# Side-chain changes in a minibinder against a YtkA-like domain

Burying a mixed protein surface poses a chemical problem: nonpolar groups benefit from being covered, but polar groups that lose water need new partners. This site, on a YtkA-like domain-containing protein from a Deltaproteobacteria bacterium, mixes aromatic and aliphatic side chains with charged ones across helices, strands and loops. All structures and binding changes described here were computed, and none was observed experimentally.

Target sequence: MRSFEKGCYRIWTIFLCMGLALAGCATMETAPKAQLQANPQKVLLSADLLKSPPEFRGSGFKPGEAVTVDLLIPKGVKIKTVPEGEPSVGIAFGKANERGEFEAKMAPTAIFNWFLQVEWTPDGKPDMKKATPLPSGTYHLKAVGVESDAVGTTTIQIDHPPKQ

Starting binder, 90 residues: MESSESIAEFFERLRKVAKQPGGRKEVVRLAQEYKRNNPPEARDRPAEIREIFNKDYRHPIVVALIQELFPDFVSVDDMEEALEEFLEER

Co-folded model of the target and the binder:
């Protein structure tokens, strides 16, 4: 009957060791660092927006990987079609070259959908009477390498043309 | 050889995958595979894509991928004209 106590004590010790191992794994959450820049850094919601769309460049990504560029939704900014709690919207897509660098332009549909927040007719025309352009301010951008999980961040300023 | 997946069925699959852990990577991989397996003329379905776009635009990755996969579903000239008129009226 005396060997029974040893078995119970060993089980308790094993659970404590497993707890420590889990805590150690939690320290490995940091994503690899990459670079991201936007051109222009000050985006005016003007008539030139489609002729000179925002462009994004980055480095430090895995060669050949896809890179997504997201606009982070600021606290207190509502984007019309986006569910509550959604942290970001996709604004561009690129592919890193052999040097781990990418370039991408913001698509016309993304400009109209996310910066201007238009509605769309069934035949693909924007309904500008229902546009609610993003408020002026600083917006955070995030580029993520899909295979490497590398992250680059930057900001842009969104401004509106002066009223008359 | 087998019955092919429609564009609408493909995008429904992307929406489901996007909700899963790691779904962002899988959506991008599936879109690249679709582009490889479907030549440009097979992707020229603007009315069908507009319908999908109106349904799926709230998905952050789907919006960025729609125009890469289906570049001509909207008229950029019409969008430029609409933007100029909007700003002139403000």

Each trial altered the current lead, initially the starting binder, and was compared with it. Changed positions always belong to the binder.

## Trial 1: R90W

R90, the binder's last residue, had no stable contact with the target. Replacing it with tryptophan was predicted to impair binding. W90 only grazed target K163, and binder Q67 lost its packing against target A107. The large ring probably found too little surface to bury.

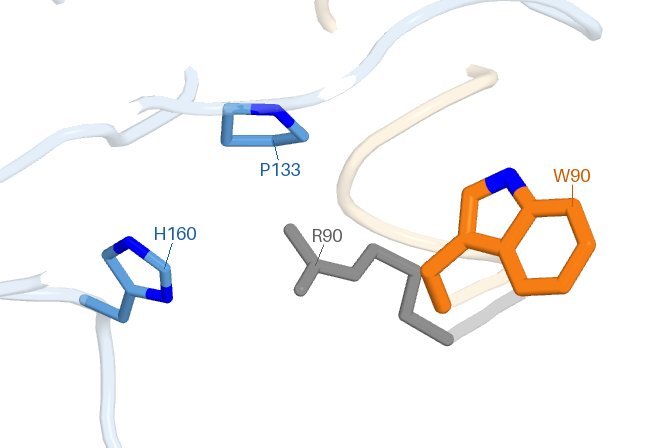
R90W near target P133 and H160, with the old side chain gray, the new one orange and target residues blue. The close-ups each come from a single predicted structure, whose polar contacts are dashed; some don't hold up in repeat predictions, and the text doesn't count them.

## Trial 2: R50A and P71S

R50, in helix 3, lay against target D123 and G124 and hydrogen-bonded to the D123 backbone; loop residue P71 had no lasting contact. Predicted affinity rose, and this variant became the current lead.

The binder shifted, with A50 resting on target W120 and S71 brushing target A107 and T109. Binder R24 also moved its salt bridge from target D70 to D149. A short side chain may have let helix 3 settle against the tryptophan, although neither change was tested alone.

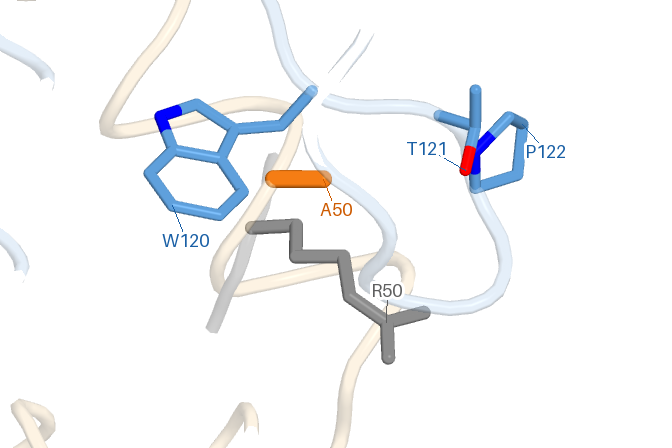
R50A with target W120, T121 and P122, the old binder superimposed on the new pose.

## Trial 3: Y57I and Q67L

Loop residue Y57 contacted target V82, P83 and E86 and hydrogen-bonded to the S88 backbone. Q67, in helix 4, packed against target T109 and A110 and hydrogen-bonded to T109, N113 and the A110 backbone. The pair was computed to be strongly unfavorable.

I57 made no persistent contact. L67 extended its packing to target N113 and W114 but hydrogen-bonded only through its backbone, to T109. Lost polar interactions at either position could have been responsible.

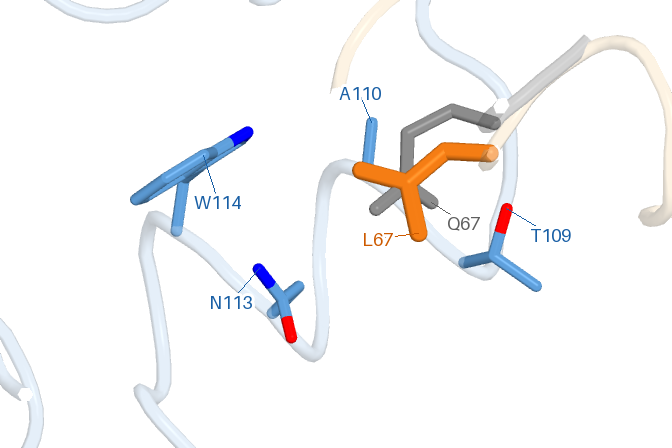
Q67L beside target T109, A110, N113 and W114.

## Trial 4: F53A and R90N

F53, in helix 3, covered target T109, N113 and W120, while R90 in the current lead hydrogen-bonded to target H160. Predicted affinity decreased. A53 retained only W120, and N90 scarcely reached target K163. Shortening either side chain could have cost useful contact.

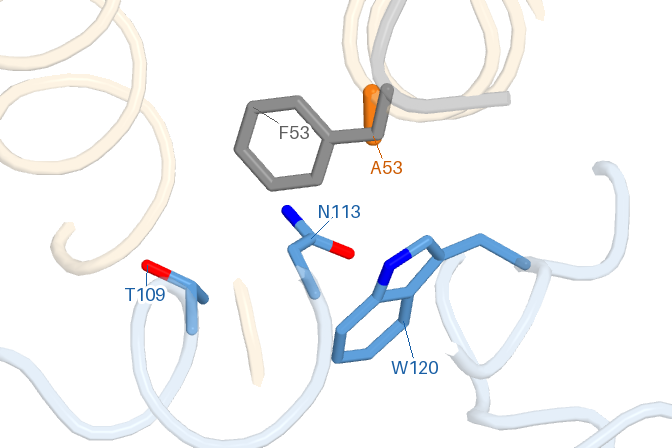
F53A with target T109, N113 and W120.

## Trial 5: A50F and A64G

A50 rested on target W120, and A64, in helix 4, on target G90. With both replaced, predicted affinity fell sharply. F50 touched target W120 and G124, whereas G64 left G90 and barely met F93. The phenylalanine may have crowded a close approach, or the flexible glycine may have weakened its helix.

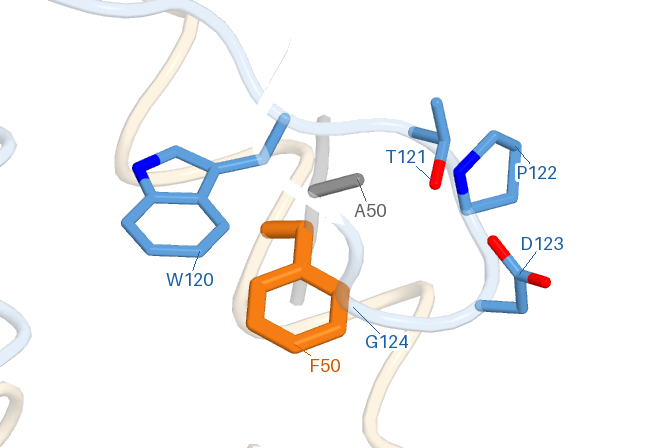
A50F beside the target segment W120 to G124.

## Trial 6: N54L

N54, in helix 3, lay against target E119 and W120 and hydrogen-bonded to the W120 backbone. Leucine was predicted to impair binding severely. L54 contacted target N113 instead, and neighboring binder F53 lost its hold on W120. Leucine resembles asparagine in size but lacks the amide, suggesting that the hydrogen bond had helped position this helix.

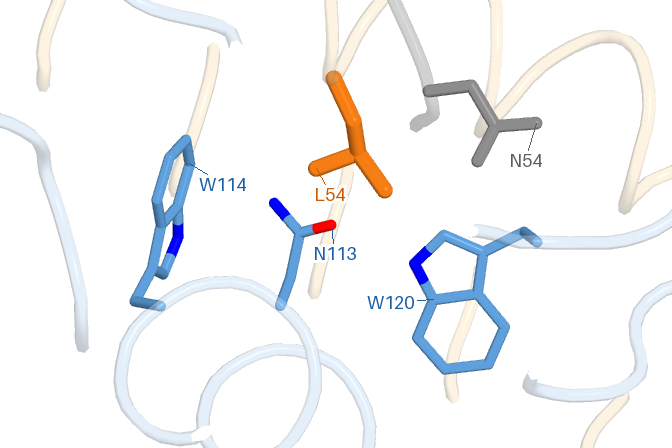
N54L with target N113, W114 and W120, the old binder superimposed on the new pose.

## Trial 7: A47V and A82I

Binder A47, in helix 3, packed against target P122 and shared a backbone hydrogen bond with it; A82, in helix 5, touched target M128. A large decrease in predicted affinity followed.

V47 kept the hydrogen bond but lost the packing, while I82 added target P126. Both replacements are β-branched and less suited to helices than alanine, which may have outweighed the added contact.

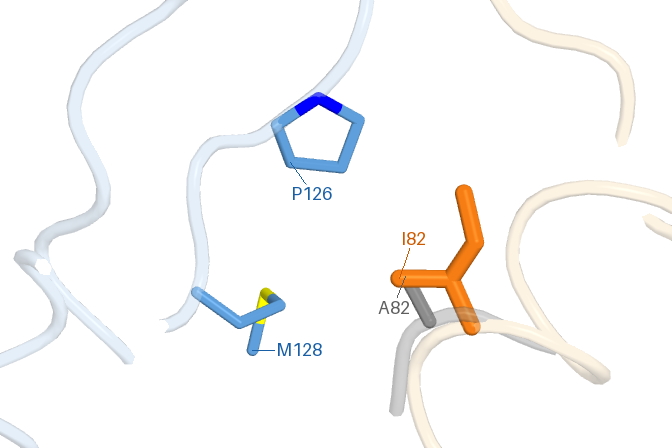
A82I beside target P126 and M128.

## Trial 8: F86Y

F86, in helix 5, lay on target M128, A131 and P133. Tyrosine was predicted to improve binding and was carried forward into the current lead.

Y86 kept the same partners, while binder R90 gained packing and a backbone hydrogen bond at target P161. The hydroxyl may have suited a partly exposed edge, but it had no identified partner, so the contacts did not fully explain the gain.

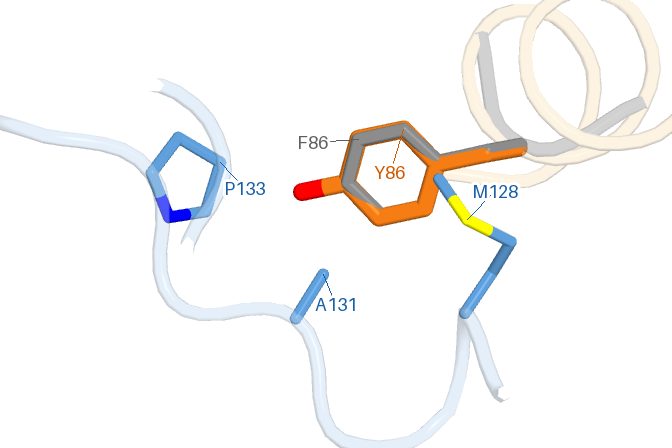
F86Y against target M128, A131 and P133.

## Trial 9: Q67L

Q67, still hydrogen-bonded to target T109, N113 and the A110 backbone, was now changed alone. Predicted affinity fell steeply. L67 again packed against target T109, A110, N113 and W114, with only a backbone hydrogen bond to T109. Broader nonpolar contact apparently could not replace an amide that satisfied the target's polar groups. This change could thus have accounted for much of the loss in trial 3.

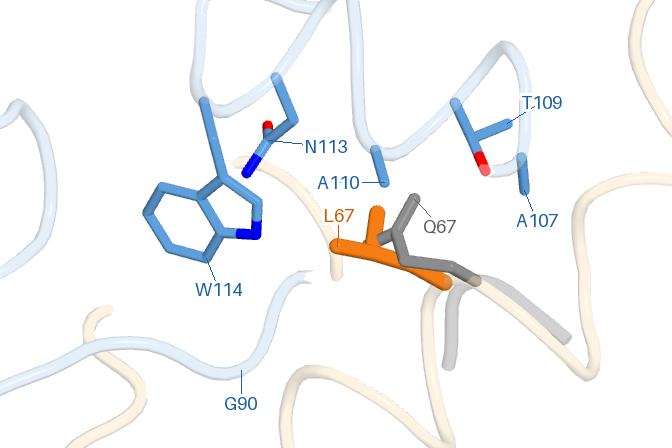
Q67L among target G90, A107, T109, A110, N113 and W114.

## Trial 10: F53A and A64V

F53 covered target T109 and W120, and A64 faced target G90. The combination was computed to be highly unfavorable. A53 lost stable contact altogether, while V64 touched target G90, A92 and F93. Binder Q67 also lost its packing and side-chain hydrogen bond at T109. Removing the ring or wedging valine against the target strand could each have unsettled the interface.

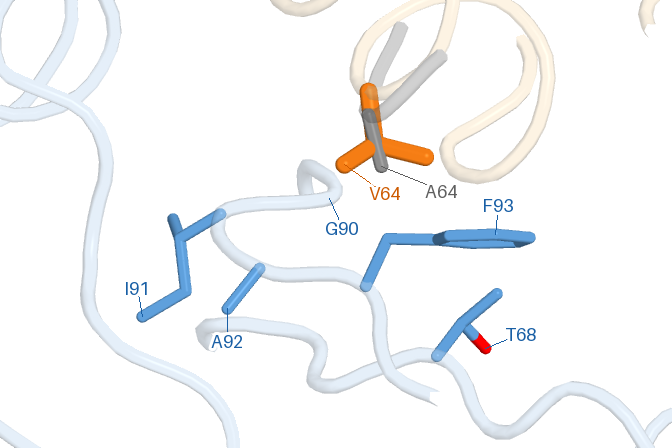
A64V with target T68, G90, I91, A92 and F93.

## Trial 11: K55Q and L87F

Loop residue K55 skimmed target T81, and L87, in helix 5, contacted target S46 and A47. These changes were predicted to impair binding. Q55 remained marginal; F87 added target L45 and P161, but binder R90 lost its interactions with P161. The ring may have displaced the arginine, though a cost from removing the lysine's charge could not be excluded.

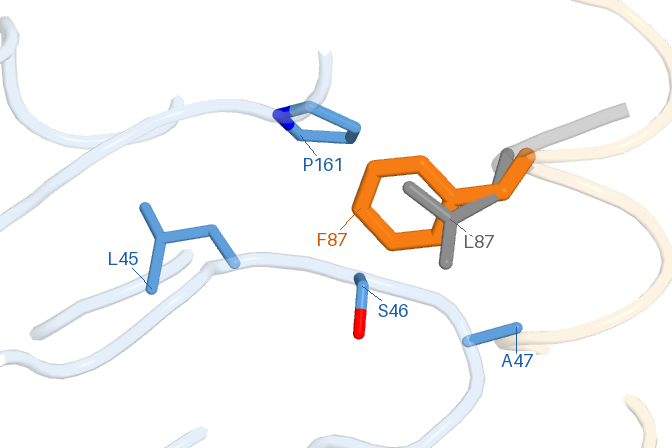
L87F with target L45, S46, A47 and P161.

## Trial 12: D56P and Q67L

Loop residue D56 touched target T81, and Q67 held its hydrogen bonds around target T109 and N113. Predicted affinity decreased, though less than with Q67L alone. P56 kept T81 and added target W114, while L67 again lacked side-chain hydrogen bonds. Proline may have partly compensated through packing or loop stiffening, but it was not tested separately.

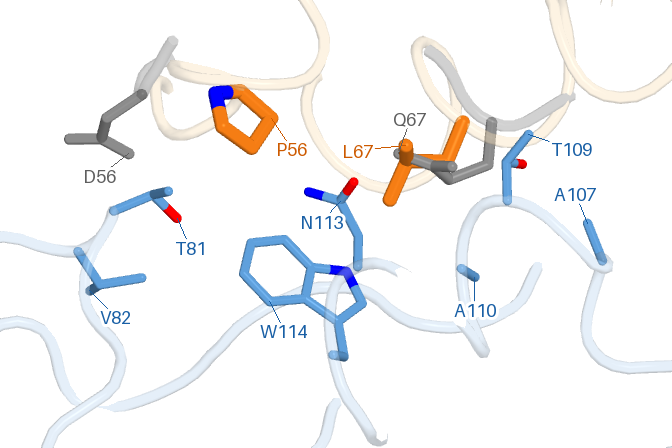
Q67L and D56P with target T81, V82, A107, T109, A110, N113 and W114.

## Trial 13: P46K

Binder P46, in helix 3, rested against target D123. Lysine was computed to be unfavorable. K46 touched target D123 and G124 but formed no salt bridge with the aspartate. Proline's rigidity may have mattered more than a nearby opposite charge.

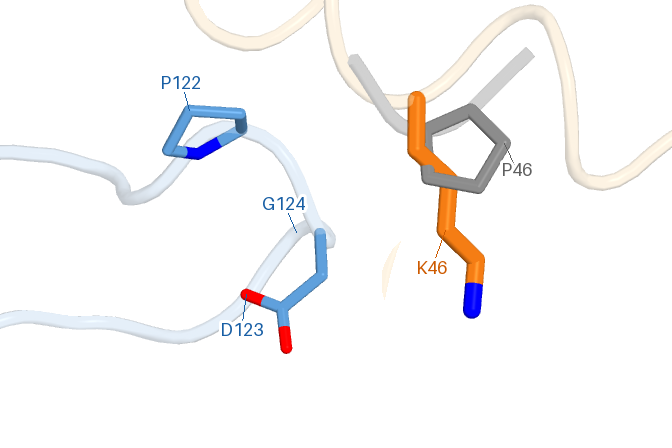
P46K beside target P122, D123 and G124.

## Trial 14: Q67I and E80D

Q67 hydrogen-bonded to target T109, A110 and N113, and E80, in helix 5, lay against target L50. Predicted affinity fell. I67 still packed against T109 and A110 but made no hydrogen bonds, while D80 kept L50. Given the leucine results, the missing amide was the likelier cause, although the changes were not separated.

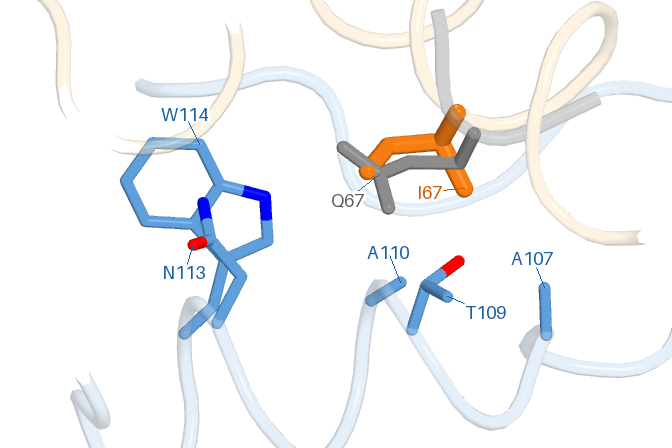
Q67I among target A107, T109, A110, N113 and W114.

## Trial 15: A82S

A82 presented its methyl group to target M128. Serine was predicted to impair binding. S82 kept that contact, so the contacts alone offered no explanation. A hydroxyl plausibly suited the nonpolar methionine less well, and serine, like the isoleucine tried earlier, favors helices less than alanine does.

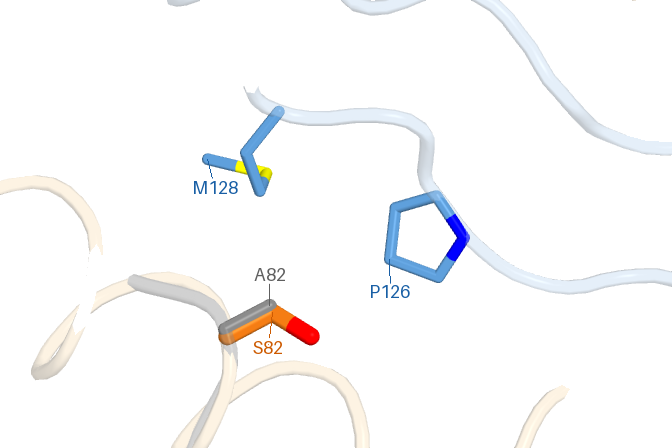
A82S beside target P126 and M128.

## Trial 16: P46H

Binder P46, still resting on target D123, was replaced with histidine. Predicted affinity decreased. H46 contacted target D123 and G124, and binder E84 gained a salt bridge to target K51. As with lysine, the extra reach apparently did not offset losing proline's constraint on the backbone.

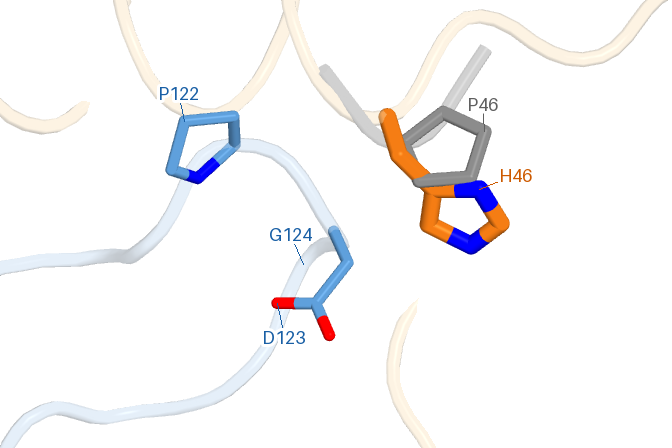
P46H beside target P122, D123 and G124.

## The final design and the target's preferences

The best design came from trial 8 and carried R50A, P71S and F86Y. Its predicted affinity increased greatly over the starting binder, and its interface was modelled with confidence.

Final sequence: MESSESIAEFFERLRKVAKQPGGRKEVVRLAQEYKRNNPPEARDRPAEIAEIFNKDYRHPIVVALIQELFSDFVSVDDMEEALEEYLEER

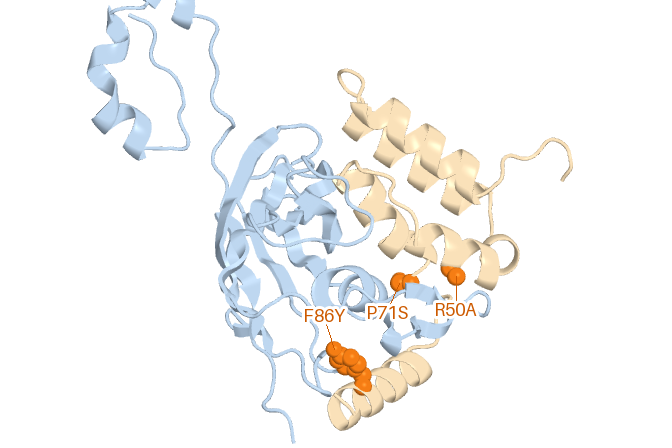
The final complex, with the target pale blue, the binder pale orange and side chains that differ from the start as orange spheres.

The predictions most clearly favored amides at two binder positions: Q67, hydrogen-bonding to target T109, A110 and N113, and N54, bonding to the target W120 backbone. They also preferred tyrosine at 86 over target M128, A131 and P133, rigid proline at 46 against target D123, and alanine at 82 against M128.

Paired changes suggested, less firmly, keeping an aromatic ring at 53 over target T109 and W120, alanines at 47, 50 and 64, and leucine at 87. Arginine at 90 fared better than either replacement. Binder R24 and K25 formed salt bridges with target D149 and E147, V28 and L65 covered target F93, and M79 packed against target F112 and W120, but these positions were never varied.

Overall, the predictions argued against swapping hydrogen-bonding amides for aliphatic groups, removing the ring at 53, or enlarging the closely packed alanines. A side chain that touched more of this target was often no better for it.